The target, the flagellar protein FlgN from Bacillota, has the sequence: MVVDNLLTKLLEVSRHKEKLMNQMLHVSKQLADSSDDWESYEKYLGIRQKYIKEIDGLDQQLNMLKEKTVTFIGVSNWDGVKEFHPGMVEEIEQCWKLASKTAEESFELTEQSMIQVERNLKELQHNMKTLQSSKTGVTAYKKRIKQNSGYFLDKKK

The starting design, a 79-residue minibinder, has the sequence: NVIIALLLKLLESSDDDDDANYKEKEKVVEFAQQYREDAEWLARNMDDDDDDDDGAKKKKKIERWEKVGDALLEIIRAV

The site is largely helical. Binder helix 1 lies against target W38 and L124, helix 2 runs from target W38 past R48 and I52 to M21 and F107, and helix 3 follows the target from F107 to Q125. All structures and binding outcomes described here are computed predictions, not measurements. Each candidate is made from, and compared with, the best design so far, called the working design.

Modeling suggests that with L11->W and Q34->N the binder retains its affinity. On helix 1, the tryptophan keeps the leucine's contact with target M128 and also reaches L124, V138, Y141 and K142. On helix 2, the shorter amide still touches target Q49 but loses its hydrogen bond. The effects may offset each other, and neither change is kept.

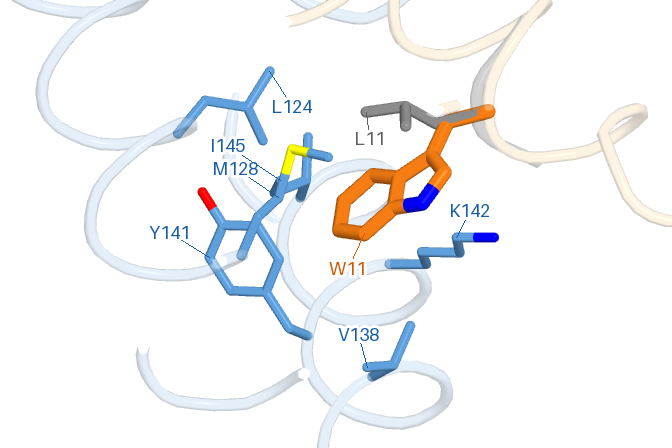
L11->W, with the old side chain in gray, the new in orange, and target residues including L124, M128 and Y141 in blue. Here and below, any dashes link polar atoms that lie close in one sampled model; the discussion ignores those that don't recur across predictions.

The D38->F variant is predicted to bind more avidly than the working design. This helix 2 aspartate forms a salt bridge with target R48 and a hydrogen bond to Q49. Phenylalanine gives up both, but stays against target R48 and I52 and reaches M24. Covering this largely nonpolar surface appears to be worth more than the charge pair, and the change is carried forward.

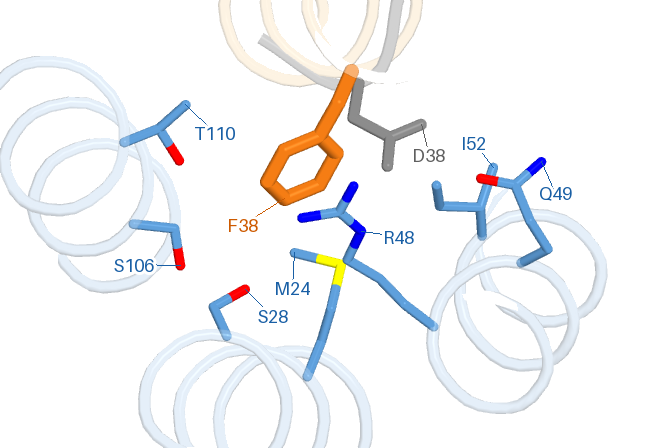
D38->F among target M24, R48, Q49 and I52.

For L42->Y, the predicted effect is a decrease in binding. The helix 2 leucine rests on target A103, S106 and F107, of which tyrosine keeps only F107. The larger ring seems to fit poorly in the present arrangement of the interface, and the change is set aside.

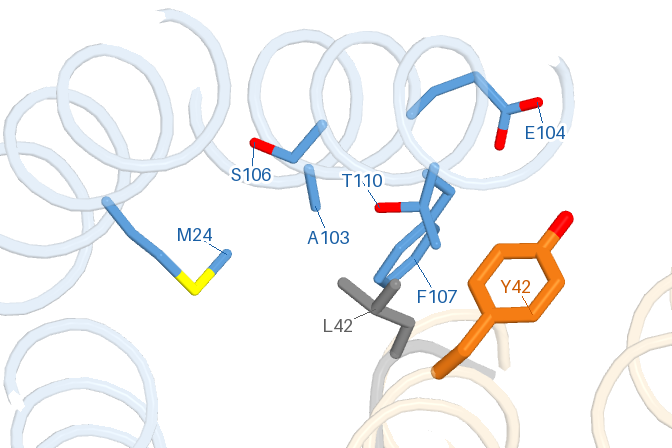
L42->Y beside target A103, S106 and F107.

With N1->S, the binder is computed to bind about as strongly as the working design. The terminal asparagine only grazes target S35, Q116 and V117, and serine is similarly loose near target S34, S35 and D36. Neither appears to contribute much, and the working design stands.

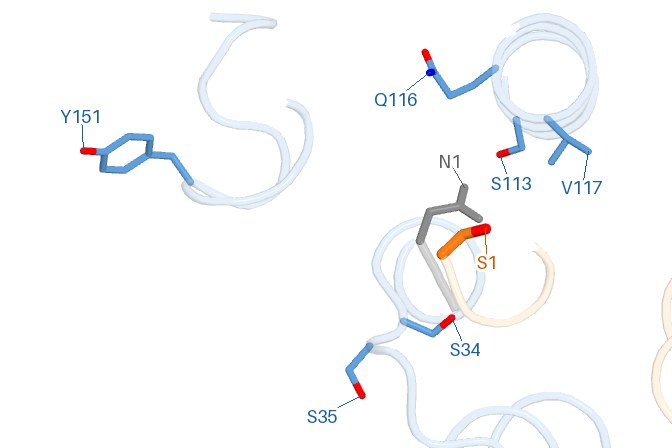
N1->S near target S34, S35, Q116 and V117.

In the variant combining I62->E and L72->D, the modeled interaction is weakened. Both put acids at hydrophobic positions of helix 3. Binder residue 62 loses its contact with target F107, while the aspartate sits against target M114 and L121, close to the like charge of E118. Lost packing and repulsion are both plausible causes, and the pair is dropped.

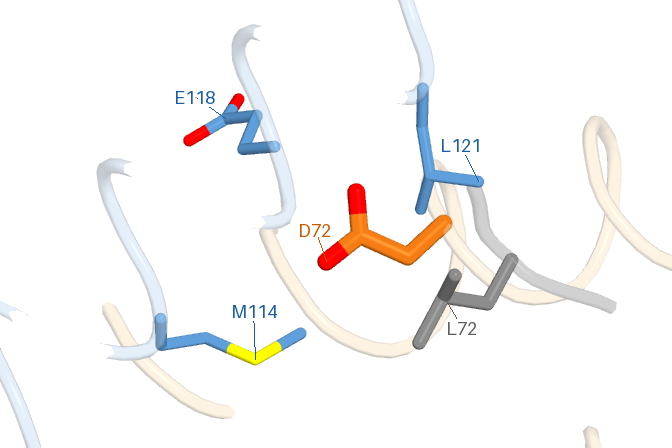
L72->D near target M114, E118 and L121, with the old binder laid onto the new pose.

Modeling suggests that L8->F together with L72->I costs the binder affinity. Binder L8, on helix 1, has no persistent partner, whereas phenylalanine reaches target L124. At position 72, isoleucine touches target L121 as leucine does. These contacts do not explain the decline, and both leucines stay.

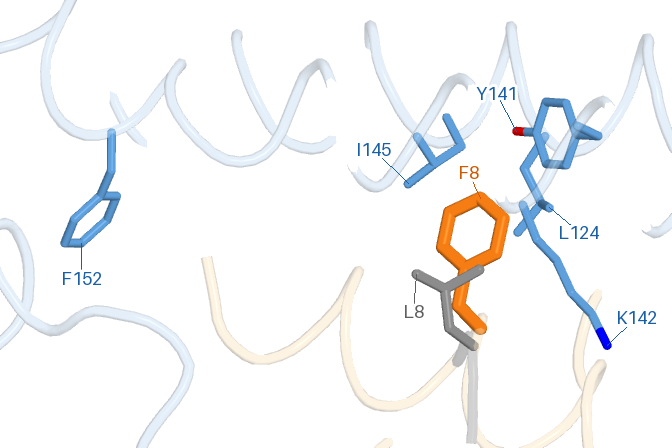
L8->F with target L124, Y141, K142 and I145.

The variant carrying K27->Y and I75->Y is expected to bind far less avidly. In the working design, K27 on helix 2 lies against target W38, and I75 on helix 3 against target L121, Q125 and M128. The variant cannot be placed reliably on the target, so its contacts are unknown and neither tyrosine can be singled out. It is discarded.

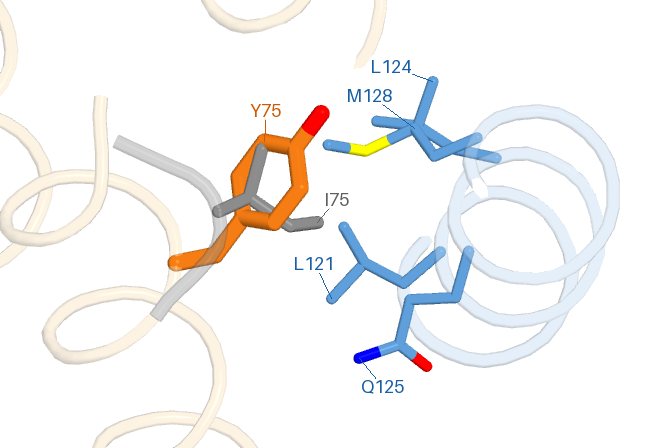
I75->Y near target L121, Q125 and M128, with the variant laid onto the earlier design's pose.

For W41->H with N45->S, both on helix 2, the prediction is reduced binding. The tryptophan spans target M21, M24, I52 and I55 and hydrogen-bonds to D56. Histidine preserves that bond but loses target M21, which the serine, unlike the asparagine, only skims. Poorer coverage of this hydrophobic patch is a likely cause, and neither change is kept.

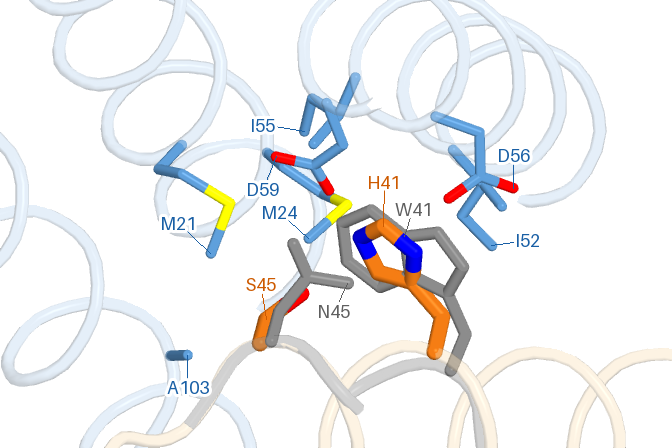
W41->H and N45->S facing target M21, M24, I52, I55 and D56.

Evaluated with K61->R, the binder is expected to bind about as strongly as before. Either side chain reaches from helix 3 to lie on target F107 and form a salt bridge with E111. The two cations appear interchangeable here, and lysine remains.

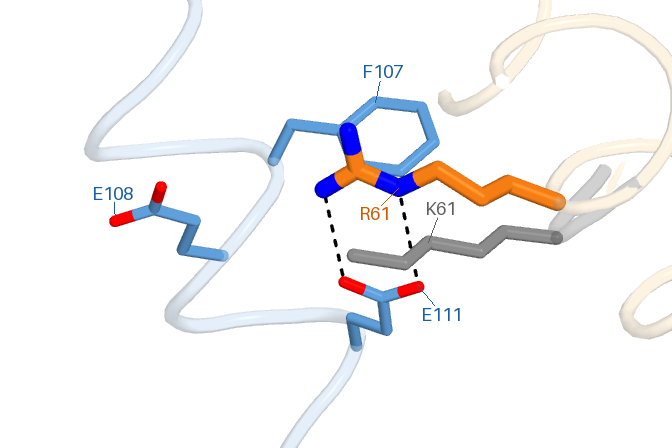
K61->R beside target F107, E108 and E111.

In the variant with L8->V and M46->I, the predicted interaction is preserved. Neither leucine nor valine at position 8 engages the target consistently. In the loop after helix 2, isoleucine covers target A103, E104 and F107 just as methionine does. With the contacts unaltered, the exchange seems conservative, and it is not adopted.

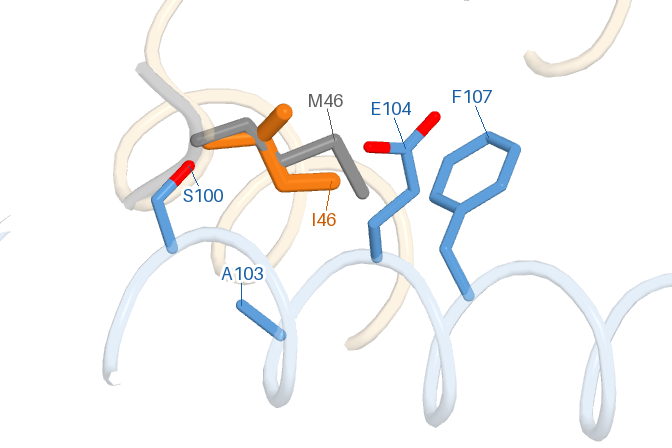
M46->I against target A103, E104 and F107.

Modeling suggests that upon F38->A the binder loses affinity. Removing the ring leaves the contact with target R48 but gives up M24 and I52. This supports the inference that the position needs nonpolar bulk, beyond the mere absence of a charge. Phenylalanine stays.

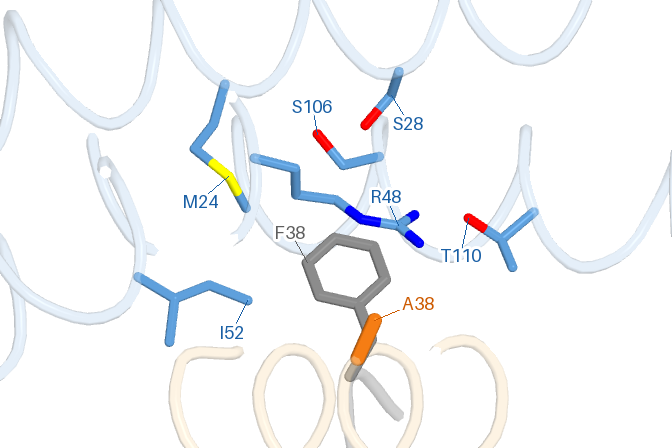
F38->A among target M24, R48 and I52.

The K27->W variant is predicted to bind about as well as the working design. Lysine and tryptophan both lean on target W38, and the indole finds no further partner. The aliphatic stem of lysine may already supply the useful packing, and lysine is retained.

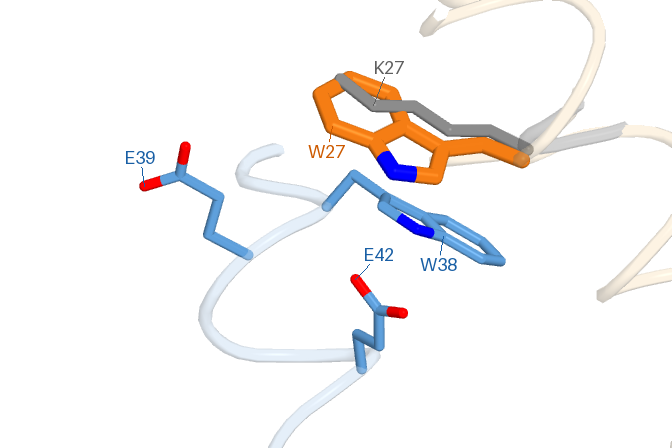
K27->W beside target W38, E39 and E42.

For F38->A combined with W41->F, computed binding decreases. Alanine scarcely reaches target R48 and I52 and loses M24. Phenylalanine at position 41 keeps the tryptophan's hydrophobic partners but cannot donate a hydrogen bond to target D56, which now pairs with binder R44. Since F38->A is unfavorable alone, the cost of W41->F, if any, is unresolved. Both are rejected.

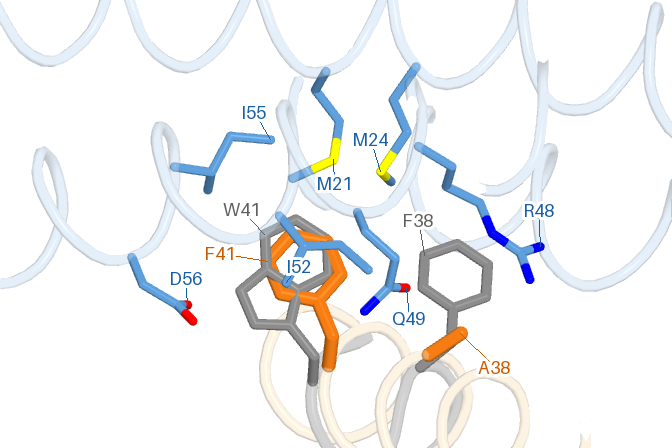
W41->F and F38->A with target M21, M24, R48, I52 and D56.

With L7->F and N45->Y, the binder is predicted to bind more weakly. On helix 1, phenylalanine adds target L121 to the existing contact with L124. The tyrosine keeps target M21, reaches K17, and hydrogen-bonds to D59 and, through a backbone interaction, S100. Binder D47 loses its own backbone bond to target S100, but the mostly richer contacts do not account for the result. The pair is not kept.

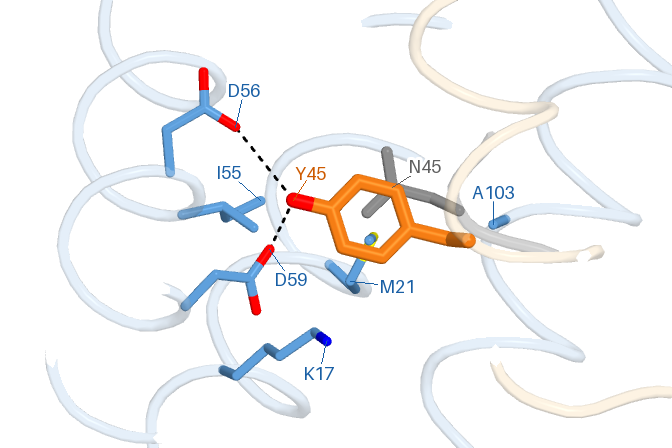
N45->Y near target K17, M21 and D59.

In the variant joining Y35->N and L42->Y, the modeled interaction is strengthened. Binder Y35, on helix 2, lies on target T110, S113 and M114; asparagine keeps M114 and hydrogen-bonds to target Y41 and R48. Tyrosine 42 touches target A103, E104 and F107, while the leucine's former partner S106 meets binder F38. Because L42->Y is unfavorable alone, Y35->N probably either outweighs it or lets the helix settle so that the ring fits. Both changes enter the working design.

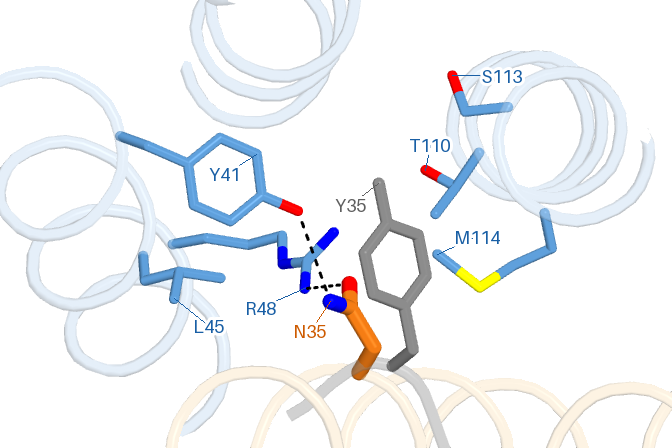
Y35->N among target Y41, R48, T110 and M114.

Modeling suggests that with N1->S and W65->V the binder gains affinity. Position 1 remains marginal. On helix 3, valine gives up the tryptophan's contact with target T110 and hydrogen bond to E111, yet sits against F107, E111 and M114. Elsewhere, binder A39 meets target F107, binder W41 reaches target A103, and binder R44 pairs with target D56. A smaller residue 65 may allow closer seating, since N1->S alone has no clear effect, although that comparison uses an earlier design. Both are carried forward.

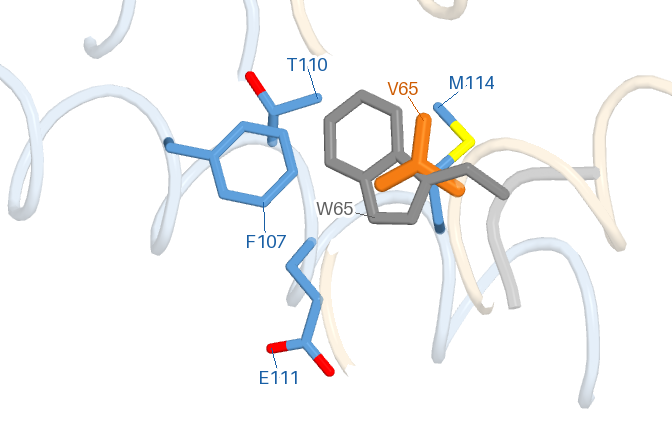
W65->V against target F107, T110, E111 and M114.

The variant with N35->D and F38->L is expected to bind less avidly. Despite its complementary charge, aspartate loses the asparagine's hydrogen bond to target R48 and only brushes M114. Binder F38 by now touches target M24, R48, I52, S106, F107 and T110, of which leucine retains only R48. Either loss could matter, and the working design stands.

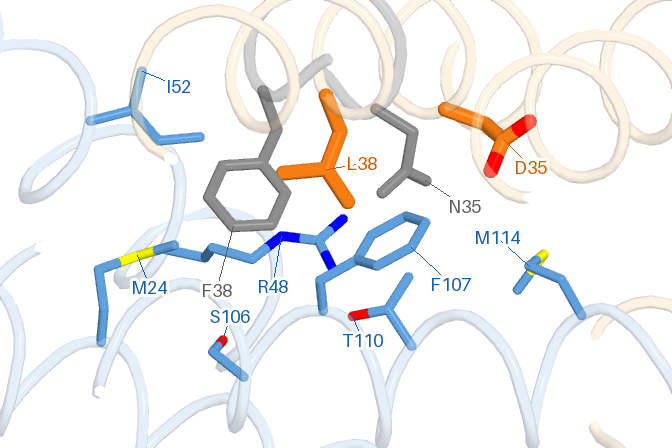
F38->L and N35->D with target M24, R48, I52, F107 and M114.

For K61->R with V68->I, both on helix 3, predicted binding is essentially unchanged. Arginine moves the salt bridge from target E108 to E111 and touches F107, while isoleucine keeps target M114 and E118 but loses V117. These appear to be roughly even trades, and neither is adopted.

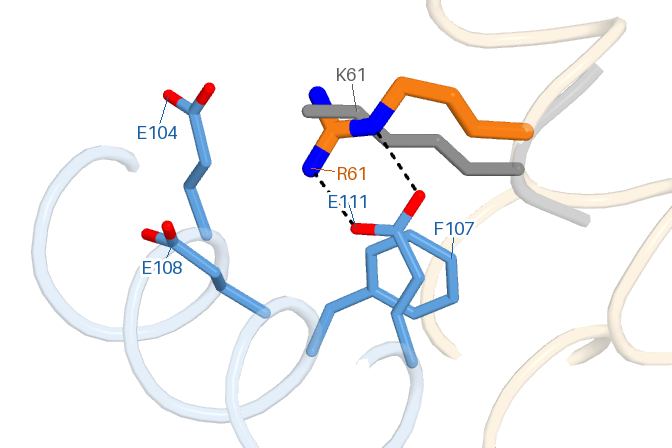
K61->R near target E104, F107, E108 and E111.

The best design overall carries N1->S, Y35->N, D38->F, L42->Y and W65->V. It is predicted to bind far better than the starting design, with a confidently modeled interface.

Its sequence is: SVIIALLLKLLESSDDDDDANYKEKEKVVEFAQQNREFAEWYARNMDDDDDDDDGAKKKKKIERVEKVGDALLEIIRAV

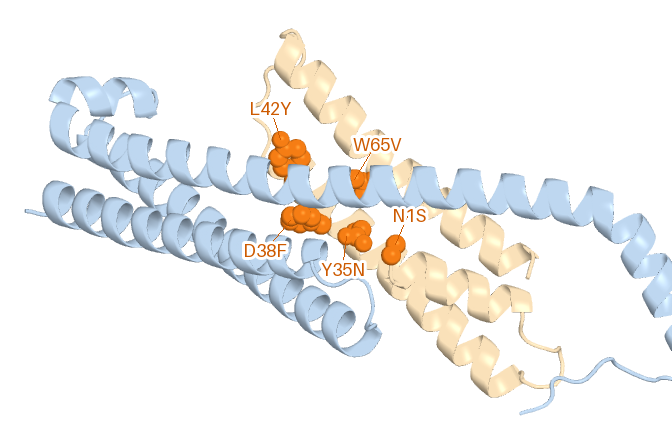
The final complex, with the target in pale blue, the binder in pale orange, and side chains that differ from the start as orange spheres.

The predictions favor a binder anchored by aromatic residues on helix 2. Position 38 does best with phenylalanine, which spans target M24, I52 and F107. Tryptophan at 41 covers the adjoining patch around target M21 and I55 while bonding to D56, and a small neutral amide at 35 suits target R48. Tyrosine at 42 is favored only alongside that asparagine. Along helix 3, the preferred design places aliphatic residues at 62, 65, 68 and 72 against target F107, M114, V117 and L121, with cations at 61, 64 and 67 facing target E108, E111 and E118. Helix 1 adds hydrophobic contacts with target W38 and L124, while binder positions 1 and 46 tolerate conservative changes.

The predictions argue against shrinking binder residue 38. Less certainly, because the changes come in pairs, they also disfavor a smaller residue at 41, acids at 35, 62 or 72, and tyrosines at 27 and 75 together. Added bulk at the edges of the interface brings no predicted gain in these candidates, even where it adds contacts. This target appears instead to favor large rings at the center of the site, with neighbors compact enough to let them seat.